# Nanobody variants against acetolactate synthase

The target is acetolactate synthase from Candidatus Kaiserbacteria, possibly a single domain of the enzyme.

Target sequence: MRYEIRITSENAPGTLYRIAGTMLRKKINIESLHVQEIDPVRHLSQFTIEIFLEPDLMEKLIKQIQRIVEVTEAKYLAIGENGKA

Starting nanobody (VHH), numbered sequentially along the chain: QVQLQESGGGLVQPGGSLRLSCAASGSISSFDQVGWYRQPPGKQREWVATILRDGTLLYADSVKGRFAISRDNAKNTVYLQMNDLKPEDTAVYYCNARTWSSDSWGQGTQVTVSS

This is the structural model for those sequences.
């Protein structure tokens, strides 16, 4: 299944590395990645990531992302099937 | 906070059909995805089917061609038509509705497929 993940994090060095490292360790290919500062006063950024993953594994992945110290919130929604829009 | 209520479960013979309903206390069209999960006896909950806001239909391989998800926005209700039921379809079926800000679950309805 194709998923969109939205991660709100502190805008700190190494945050992207930790997120991408989690994907690599699980052998998940990142199909799309966008990051934007969303709150310069609170120093927050949002990552928008698209992946393909089995639905029952997605819940395990999101919990691992939520354990990253810089991550304040992580959520996901299904946006399609593998190979279909 | 939207509440979800499943109905339509019961006992059915193999090869039979059931239609599950999930009634929402608010607008079903406000959700980005609505779907069905099931928990077979002694097993973990597993995904069954999802309908996205844009009408895209998604199914687990185990139910493709036998189950059909649909929605009626006027009635704030989502349906699961289950055809050609098999003993392995025996489970508690749960409705789920999600946005980026909410994740709502129903209480479940029992489906038992037995000869």
């Amino acid at each position: 299944m194709r998923y969109e993940i939205r991660i709100t994090s502190e805008n700190a060095p190494g945050t992207l590395y930790r997120i991408a490292g989690t994907m690599l360790r699980k052998k998940i290919n990142i199909e799309s990645l966008h990051v934007q500062e969303i709150d310069p006063v609170r120093h927050l950024s949002q990552f928008t990531i698209e992946i393909f993953l089995e639905p029952d594994l997605m819940e395990k992945l999101i919990k691992q992302i939520q354990r990253i110290v810089e991550v304040t919130e992580a959520k996901y929604l299904a946006i399609g099937e593998n190979g279909k829009a | 906070q939207v509440q979800l209520q499943e109905s339509g479960g019961g006992l059915v013979q193999p090869g039979g059909s059931l239609r599950l309903s999930c009634a929402a206390s608010g607008s079903i069209s406000s959700f980005d995805q609505v779907g069905w999960y099931r928990q077979p006896p002694g097993k973990q909950r597993e995904w069954v089917a999802t309908i996205l806001r844009d009408g895209t239909l998604l199914y687990a391989d185990s139910v493709k061609g036998r189950f059909a998800i649909s929605r009626d926005n006027a009635k704030n209700t989502v349906y699961l038509q289950m055809n050609d039921l098999k003993p392995e379809d025996t489970a508690v079926y749960y409705c789920n509705a999600r946005t980026w800000s909410s994740d709502s679950w129903g209480q479940g309805t029992q489906v038992t497929v037995s000869s």

All structures and outcomes described here come from computed predictions, not from measurements of binding.

## Mutant 1: T99S

Introducing T99S into CDR3 raises predicted binding to the target. Threonine and serine both only graze target L77, but the neighboring binder residue R98 now packs against that leucine. Removing the threonine's methyl group may let the loop settle more closely against the target strand. T99S becomes part of the baseline.

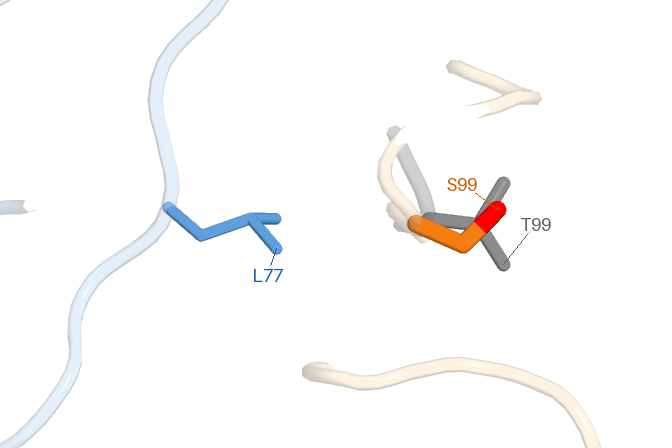
T99S near target L77, with the old side chain in gray, the new one in orange and the target in blue. The close-ups each come from a single predicted structure, whose polar contacts are dashed; the text goes by what most predictions agree on, which may be fewer bonds.

## Mutant 2: D32T

For D32T in CDR1, the takeaway is that predicted binding deteriorates. Aspartate and threonine both rest against target L77, so the contacts do not explain the loss. Although threonine might seem the more natural partner for a leucine, the baseline keeps D32.

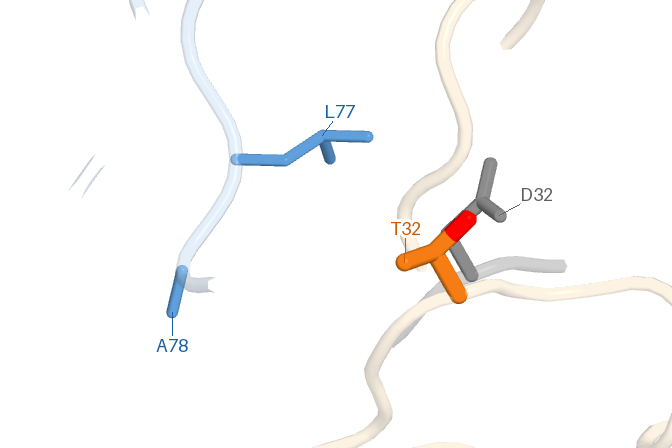
D32T with target L77 and A78.

## Mutant 3: D32S, R98L, S101G

Together, D32S, R98L and S101G are expected to weaken binding greatly, and no reliable pose emerges. In the baseline, binder R98 forms a salt bridge with target E59, hydrogen-bonds to Y76 and packs against Y76 and L77. Leucine cannot supply those polar interactions. However, the mutant also shortens D32, which lies on target L77, and adds flexibility at S101, which brushes target K75. No single change can be blamed, and none is kept.

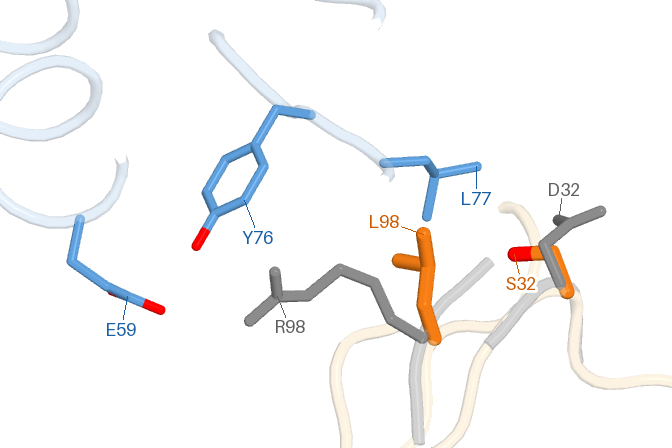
R98L and D32S, overlaid on the baseline pose, with target E59, Y76 and L77.

## Mutant 4: W100L

Introducing W100L sharply lowers predicted binding and leaves the nanobody without a dependable pose. In CDR3, W100 packs against target E4, R6, K75, Y76 and L77, while its backbone hydrogen-bonds to K75. The broad indole ring thus spans strand residues from both ends of the target sequence. Leucine is also hydrophobic but probably too small to cover this surface. W100 stays.

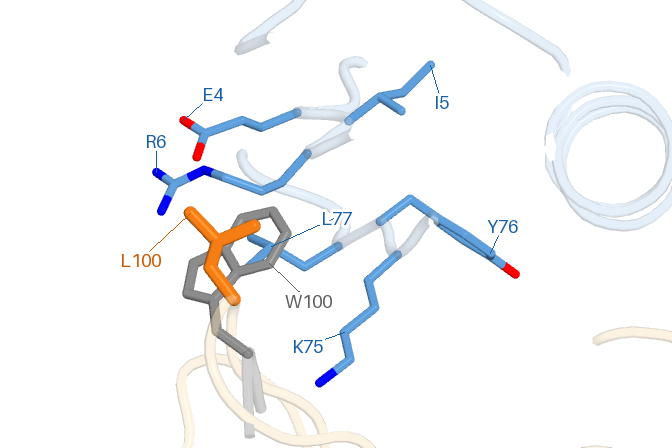
W100L with target E4, I5, R6, K75, Y76 and L77.

## Mutant 5: L58H, R98I, S99E

With L58H, R98I and S99E combined, modelled binding deteriorates severely, and the complex cannot be placed with confidence. Histidine replaces a CDR2 leucine that packs against target M1 and E81. In CDR3, isoleucine removes the charge that pairs with target E59, while glutamate adds a negative charge next door. Any of these could contribute, and the baseline is unchanged.

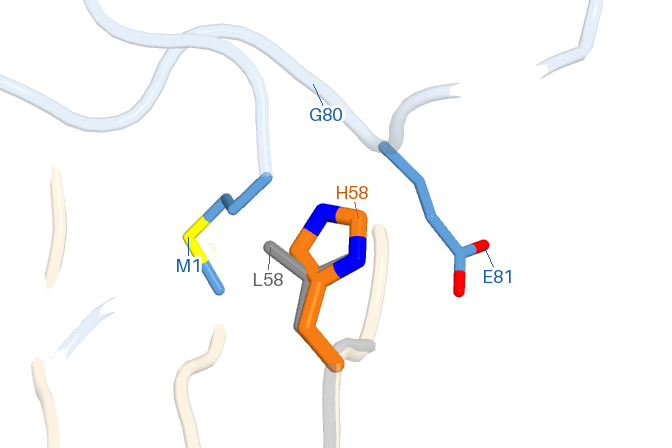
L58H, overlaid on the baseline pose, with target M1, G80 and E81.

## Mutant 6: R98K

R98K is expected to improve binding. Lysine retains the packing against target Y76 and L77, although it gives up arginine's salt bridge with E59 and hydrogen bond to Y76. Those bonds are evidently dispensable in the model. The contacts do not explain the gain, but a slimmer side chain that is still positively charged may fit more easily. R98K joins T99S in the baseline.

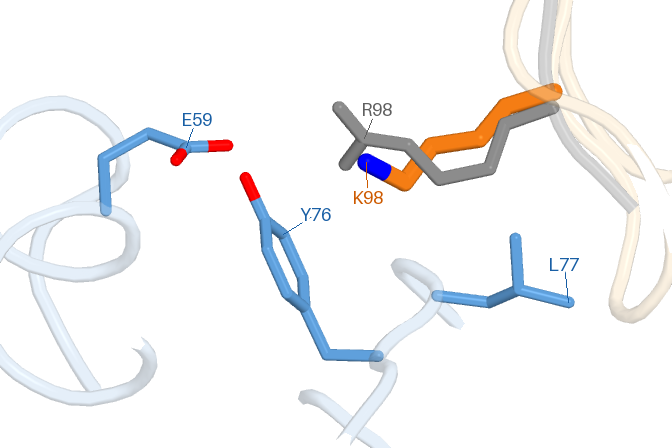
R98K with target E59, Y76 and L77.

## Mutant 7: D32Y

Introducing D32Y lowers computed binding. Tyrosine packs against target L77 just as aspartate does, and its large ring finds no additional partner. As with threonine, the contacts offer no clear cause. Aspartate may help through its charge or by shaping CDR1, and it is retained.

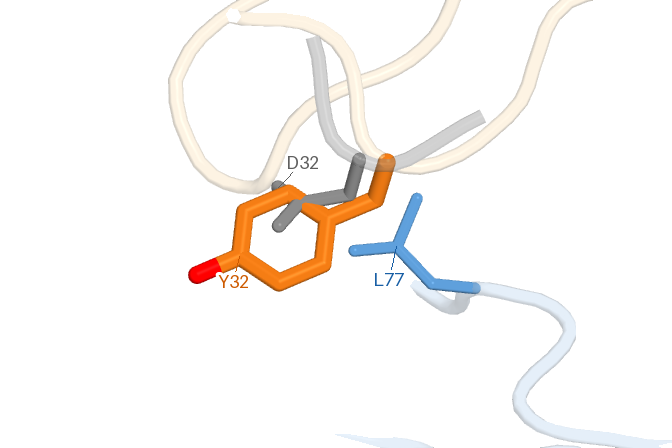
D32Y beside target L77.

## Mutant 8: L52V

The prediction for L52V in CDR2 is that binding deteriorates sharply. Leucine packs against target A78 and I79, whereas the shorter valine only skims M1, A78 and G80.

The whole pose also shifts. Framework residue W47 leaves target M1 and trades its backbone hydrogen bond to target D56 for packing on that residue. Binder L58 loses target E81, whose backbone now hydrogen-bonds to binder D54. Leucine's reach probably helps seat CDR2 on the strand, and L52 is kept.

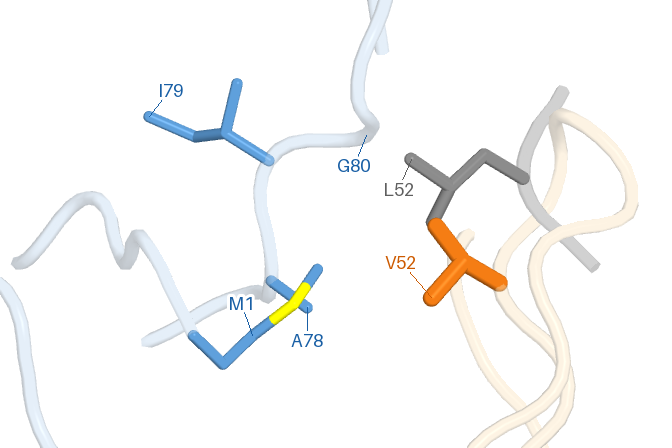
L52V with target M1, A78, I79 and G80.

## Mutant 9: L52I, K98R, S99T

The combination of L52I, K98R and S99T is expected to weaken binding. Isoleucine preserves the packing against target A78 and I79, and T99 brushes L77 as serine does. R98 recovers its bonds to target E59 and Y76 but no longer packs against L77. Reversing both earlier gains could account for the decline, so the effect of L52I itself is unresolved. The baseline stands.

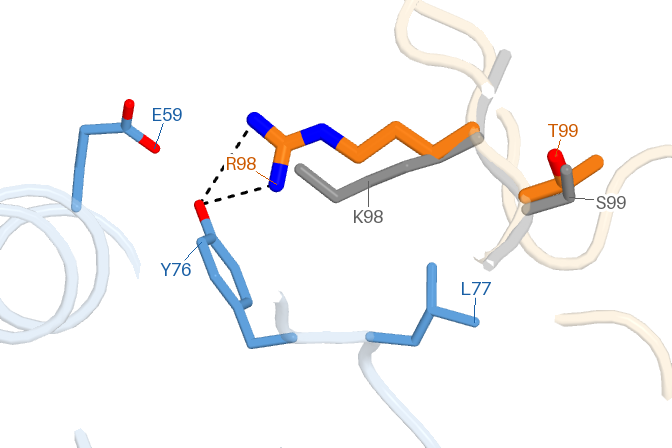
K98R and S99T with target E59, Y76 and L77.

## Mutant 10: L52I, K98D, S99D

Introducing L52I, K98D and S99D greatly lowers predicted binding, with no credible pose. Aspartate lacks the long chain that binder K98 lays against target Y76 and L77. The paired aspartates also bring negative charge to a loop that lies within reach of target E59. Lost packing and repulsion are both plausible, though neither can be separated from the effect of L52I. All three changes are dropped.

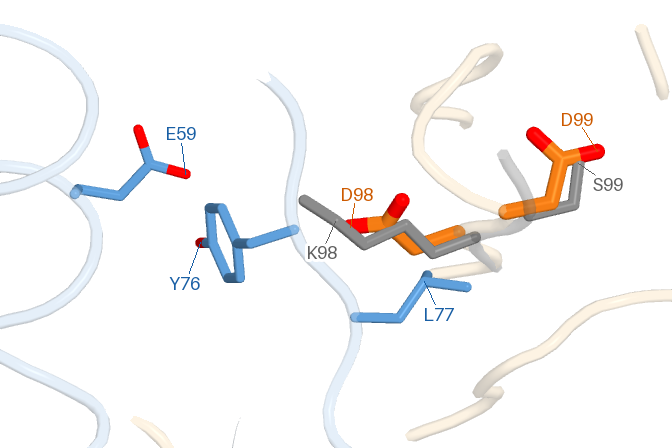
K98D and S99D, overlaid on the baseline pose, with target E59, Y76 and L77.

## Mutant 11: L58D

For L58D, the modelled result is that binding deteriorates. Leucine packs against target M1, G80 and E81. Aspartate keeps only the M1 contact and places its carboxylate close to that of E81. Repulsion between these like charges is a likely cause, and L58 remains in the baseline.

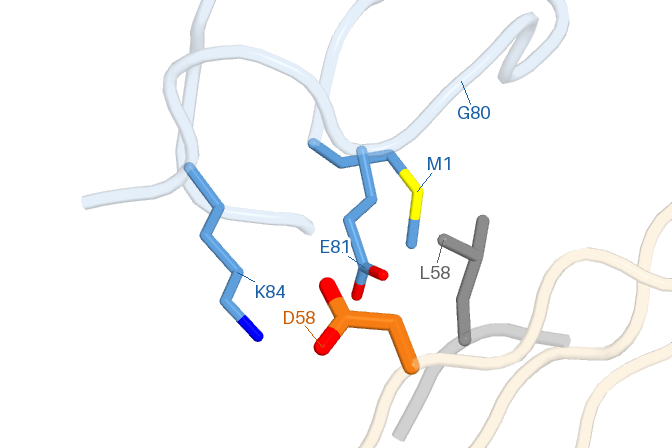
L58D with target M1, G80, E81 and K84.

## Mutant 12: K98M

K98M is expected to weaken binding substantially. Methionine still packs against target L77 but loses Y76, and the nanobody moves. Binder L52 leaves target I79, while binder W47 leaves target M1 and packs against D56 instead of hydrogen-bonding to it. Binder D61 makes a backbone hydrogen bond to target D56, but their negative charges come close together.

Methionine resembles lysine in length and flexibility, which suggests that the positive charge shared by lysine and arginine helps hold the pose. K98 is retained.

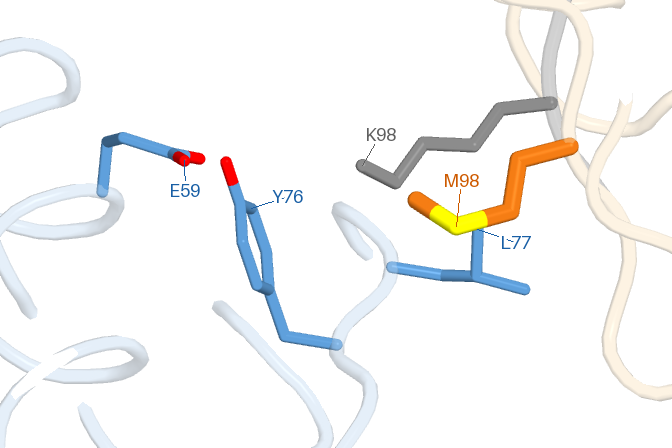
K98M with target E59, Y76 and L77.

## Mutant 13: L58Y

Introducing L58Y leaves predicted binding essentially intact. Tyrosine packs against target M1 but gives up leucine's contacts with G80 and E81. Aspartate loses the same packing and fares worse, which supports the inference that its charge is the problem. Position 58 appears to tolerate a larger neutral side chain, but with no clear gain the baseline keeps leucine.

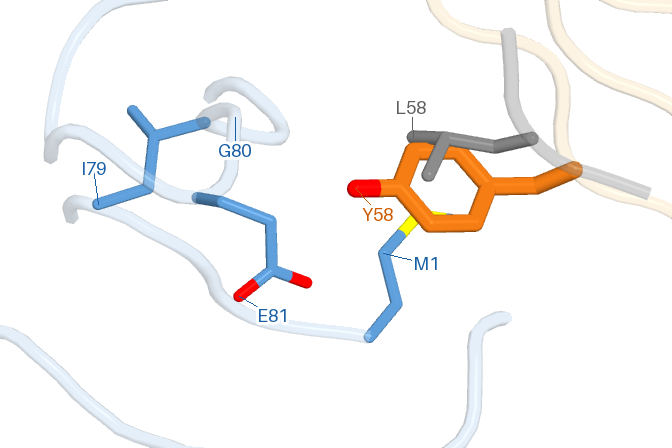
L58Y with target M1, I79, G80 and E81.

## Mutant 14: Q33I, L52V, L58Y

When Q33I, L52V and L58Y are combined, computed binding deteriorates markedly. In CDR1, Q33 packs against target L77 and hydrogen-bonds to the A78 backbone, whereas isoleucine packs against both residues without that bond. V52 lies on target G80 instead of A78 and I79, and Y58 holds only M1. Binder T56 gains a hydrogen bond to the backbone of target E81, but binder K98 loses target L77.

L52V is highly unfavorable alone and is the leading suspect, leaving the effect of Q33I unknown. None of the changes is carried forward.

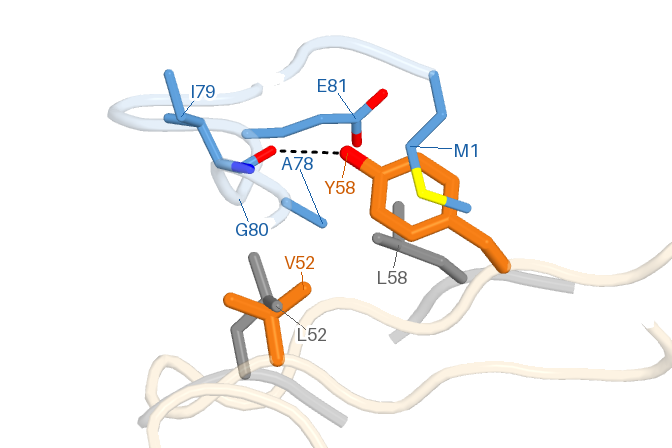
L58Y and L52V with target M1, A78, I79, G80 and E81.

## Mutant 15: Q33T, L57T, L58I

Together, Q33T, L57T and L58I are expected to improve binding. T33 packs against target A78, giving up glutamine's contact with L77 and its hydrogen bond to the A78 backbone. I58 keeps target M1 and E81 but not G80. Position 57 in CDR2 has no lasting target contact as either leucine or threonine.

The compact, branched side chains at 33 and 58 may fit the strand better, but the contacts do not establish this, and no change can be credited alone. All three enter the baseline.

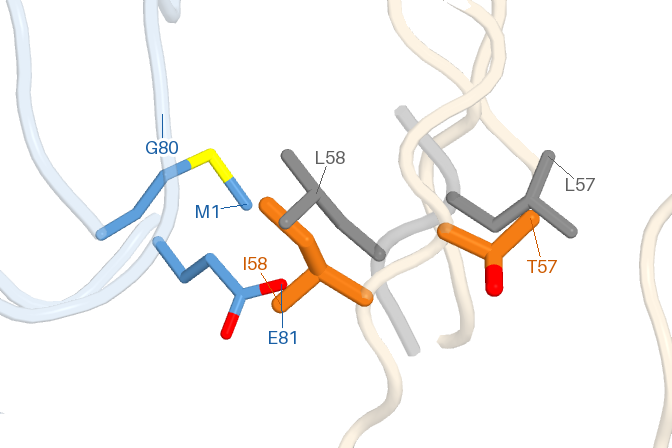
L58I and L57T with target M1, G80 and E81.

## Mutant 16: I58K, K98F, S99F

Introducing I58K, K98F and S99F drastically lowers predicted binding, and no convincing pose is found. Lysine at 58 could in principle pair with target E81, but it replaces a hydrophobic contact with M1. The phenylalanines remove the positive charge beside target Y76 and may crowd CDR3 near L77. Their separate effects are unknown, and the baseline is retained.

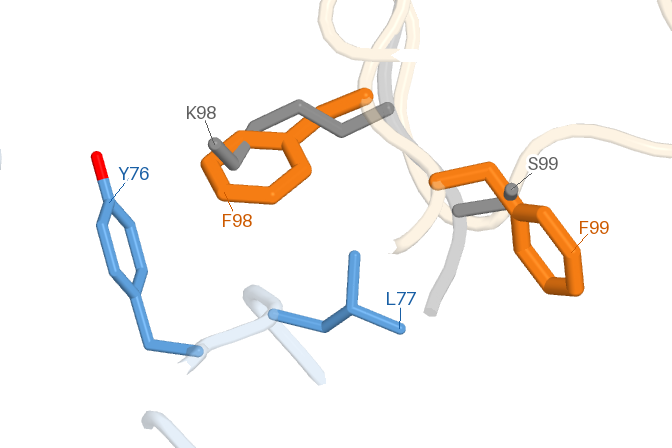
K98F and S99F, overlaid on the baseline pose, with target Y76 and L77.

## Mutant 17: L52S, K98R, W100P

For L52S, K98R and W100P together, modelled binding deteriorates severely and the pose becomes uncertain. Serine removes most of a side chain that packs against target A78 and G80 in the current baseline. Proline removes the broad tryptophan contact, restricts the CDR3 backbone and may disrupt the hydrogen bond to target K75. Since arginine at 98 supports a pose in earlier designs, the other two changes are the likelier causes. The mutant is discarded.

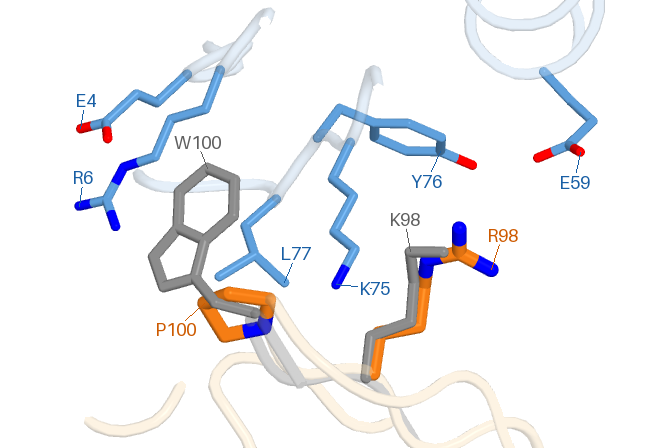
W100P and K98R, overlaid on the baseline pose, with target E4, R6, E59, K75, Y76 and L77.

## Mutant 18: D54S

D54S in CDR2 is expected to weaken binding. Neither aspartate nor serine makes a persistent contact with the target, so the interface gives no direct explanation. An effect on the shape of the loop is possible. D54 is kept.

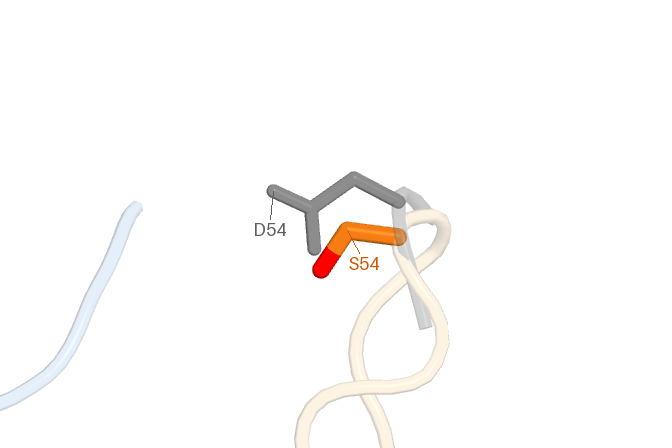
D54S, with no target residue near enough to be shown.

## Final design and target preferences

The best design is mutant 15, which carries Q33T, L57T, L58I, R98K and T99S. Its predicted binding is far better than that of the starting nanobody, although the modelled interface is only moderately certain.

Final sequence: QVQLQESGGGLVQPGGSLRLSCAASGSISSFDTVGWYRQPPGKQREWVATILRDGTTIYADSVKGRFAISRDNAKNTVYLQMNDLKPEDTAVYYCNAKSWSSDSWGQGTQVTVSS

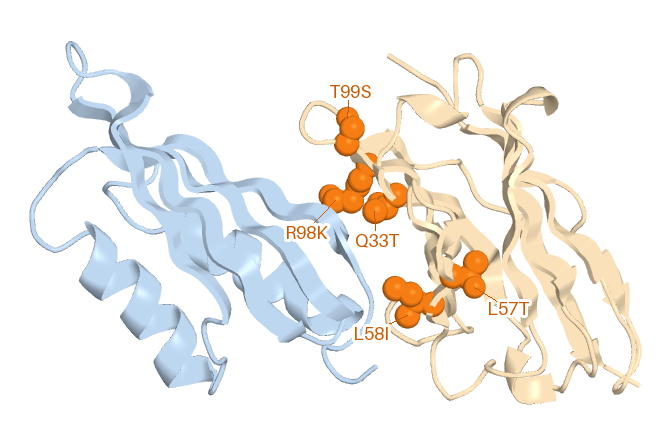
The final complex, with the target in pale blue, the binder in pale orange and side chains that differ from the start as orange spheres.

The predictions favor a binder that packs along the target strand from K75 to G80 and also covers M1, E4 and R6. In CDR3, they favor tryptophan at 100, spanning E4, R6 and K75 to L77, and a long, positive side chain at 98 against Y76 and L77. Lysine does better there than arginine despite forgoing the salt bridge, and serine is preferred to threonine at 99.

In CDR2, the predictions favor leucine at 52 against target A78 and a neutral, hydrophobic side chain at 58 against target M1. In CDR1, aspartate at 32 lies on target L77 and threonine at 33 on A78, although T33, like T57 and I58, is supported only in combination. Framework W47, never varied, completes the interface at target M1, P55 and D56.

The models argue against shrinking binder W100 or L52, removing the positive charge at 98, or placing an acidic residue at 58 beside target E81. They also favor leaving binder D32 and D54 in place, since replacing either lowers predicted binding without any evident loss of contact.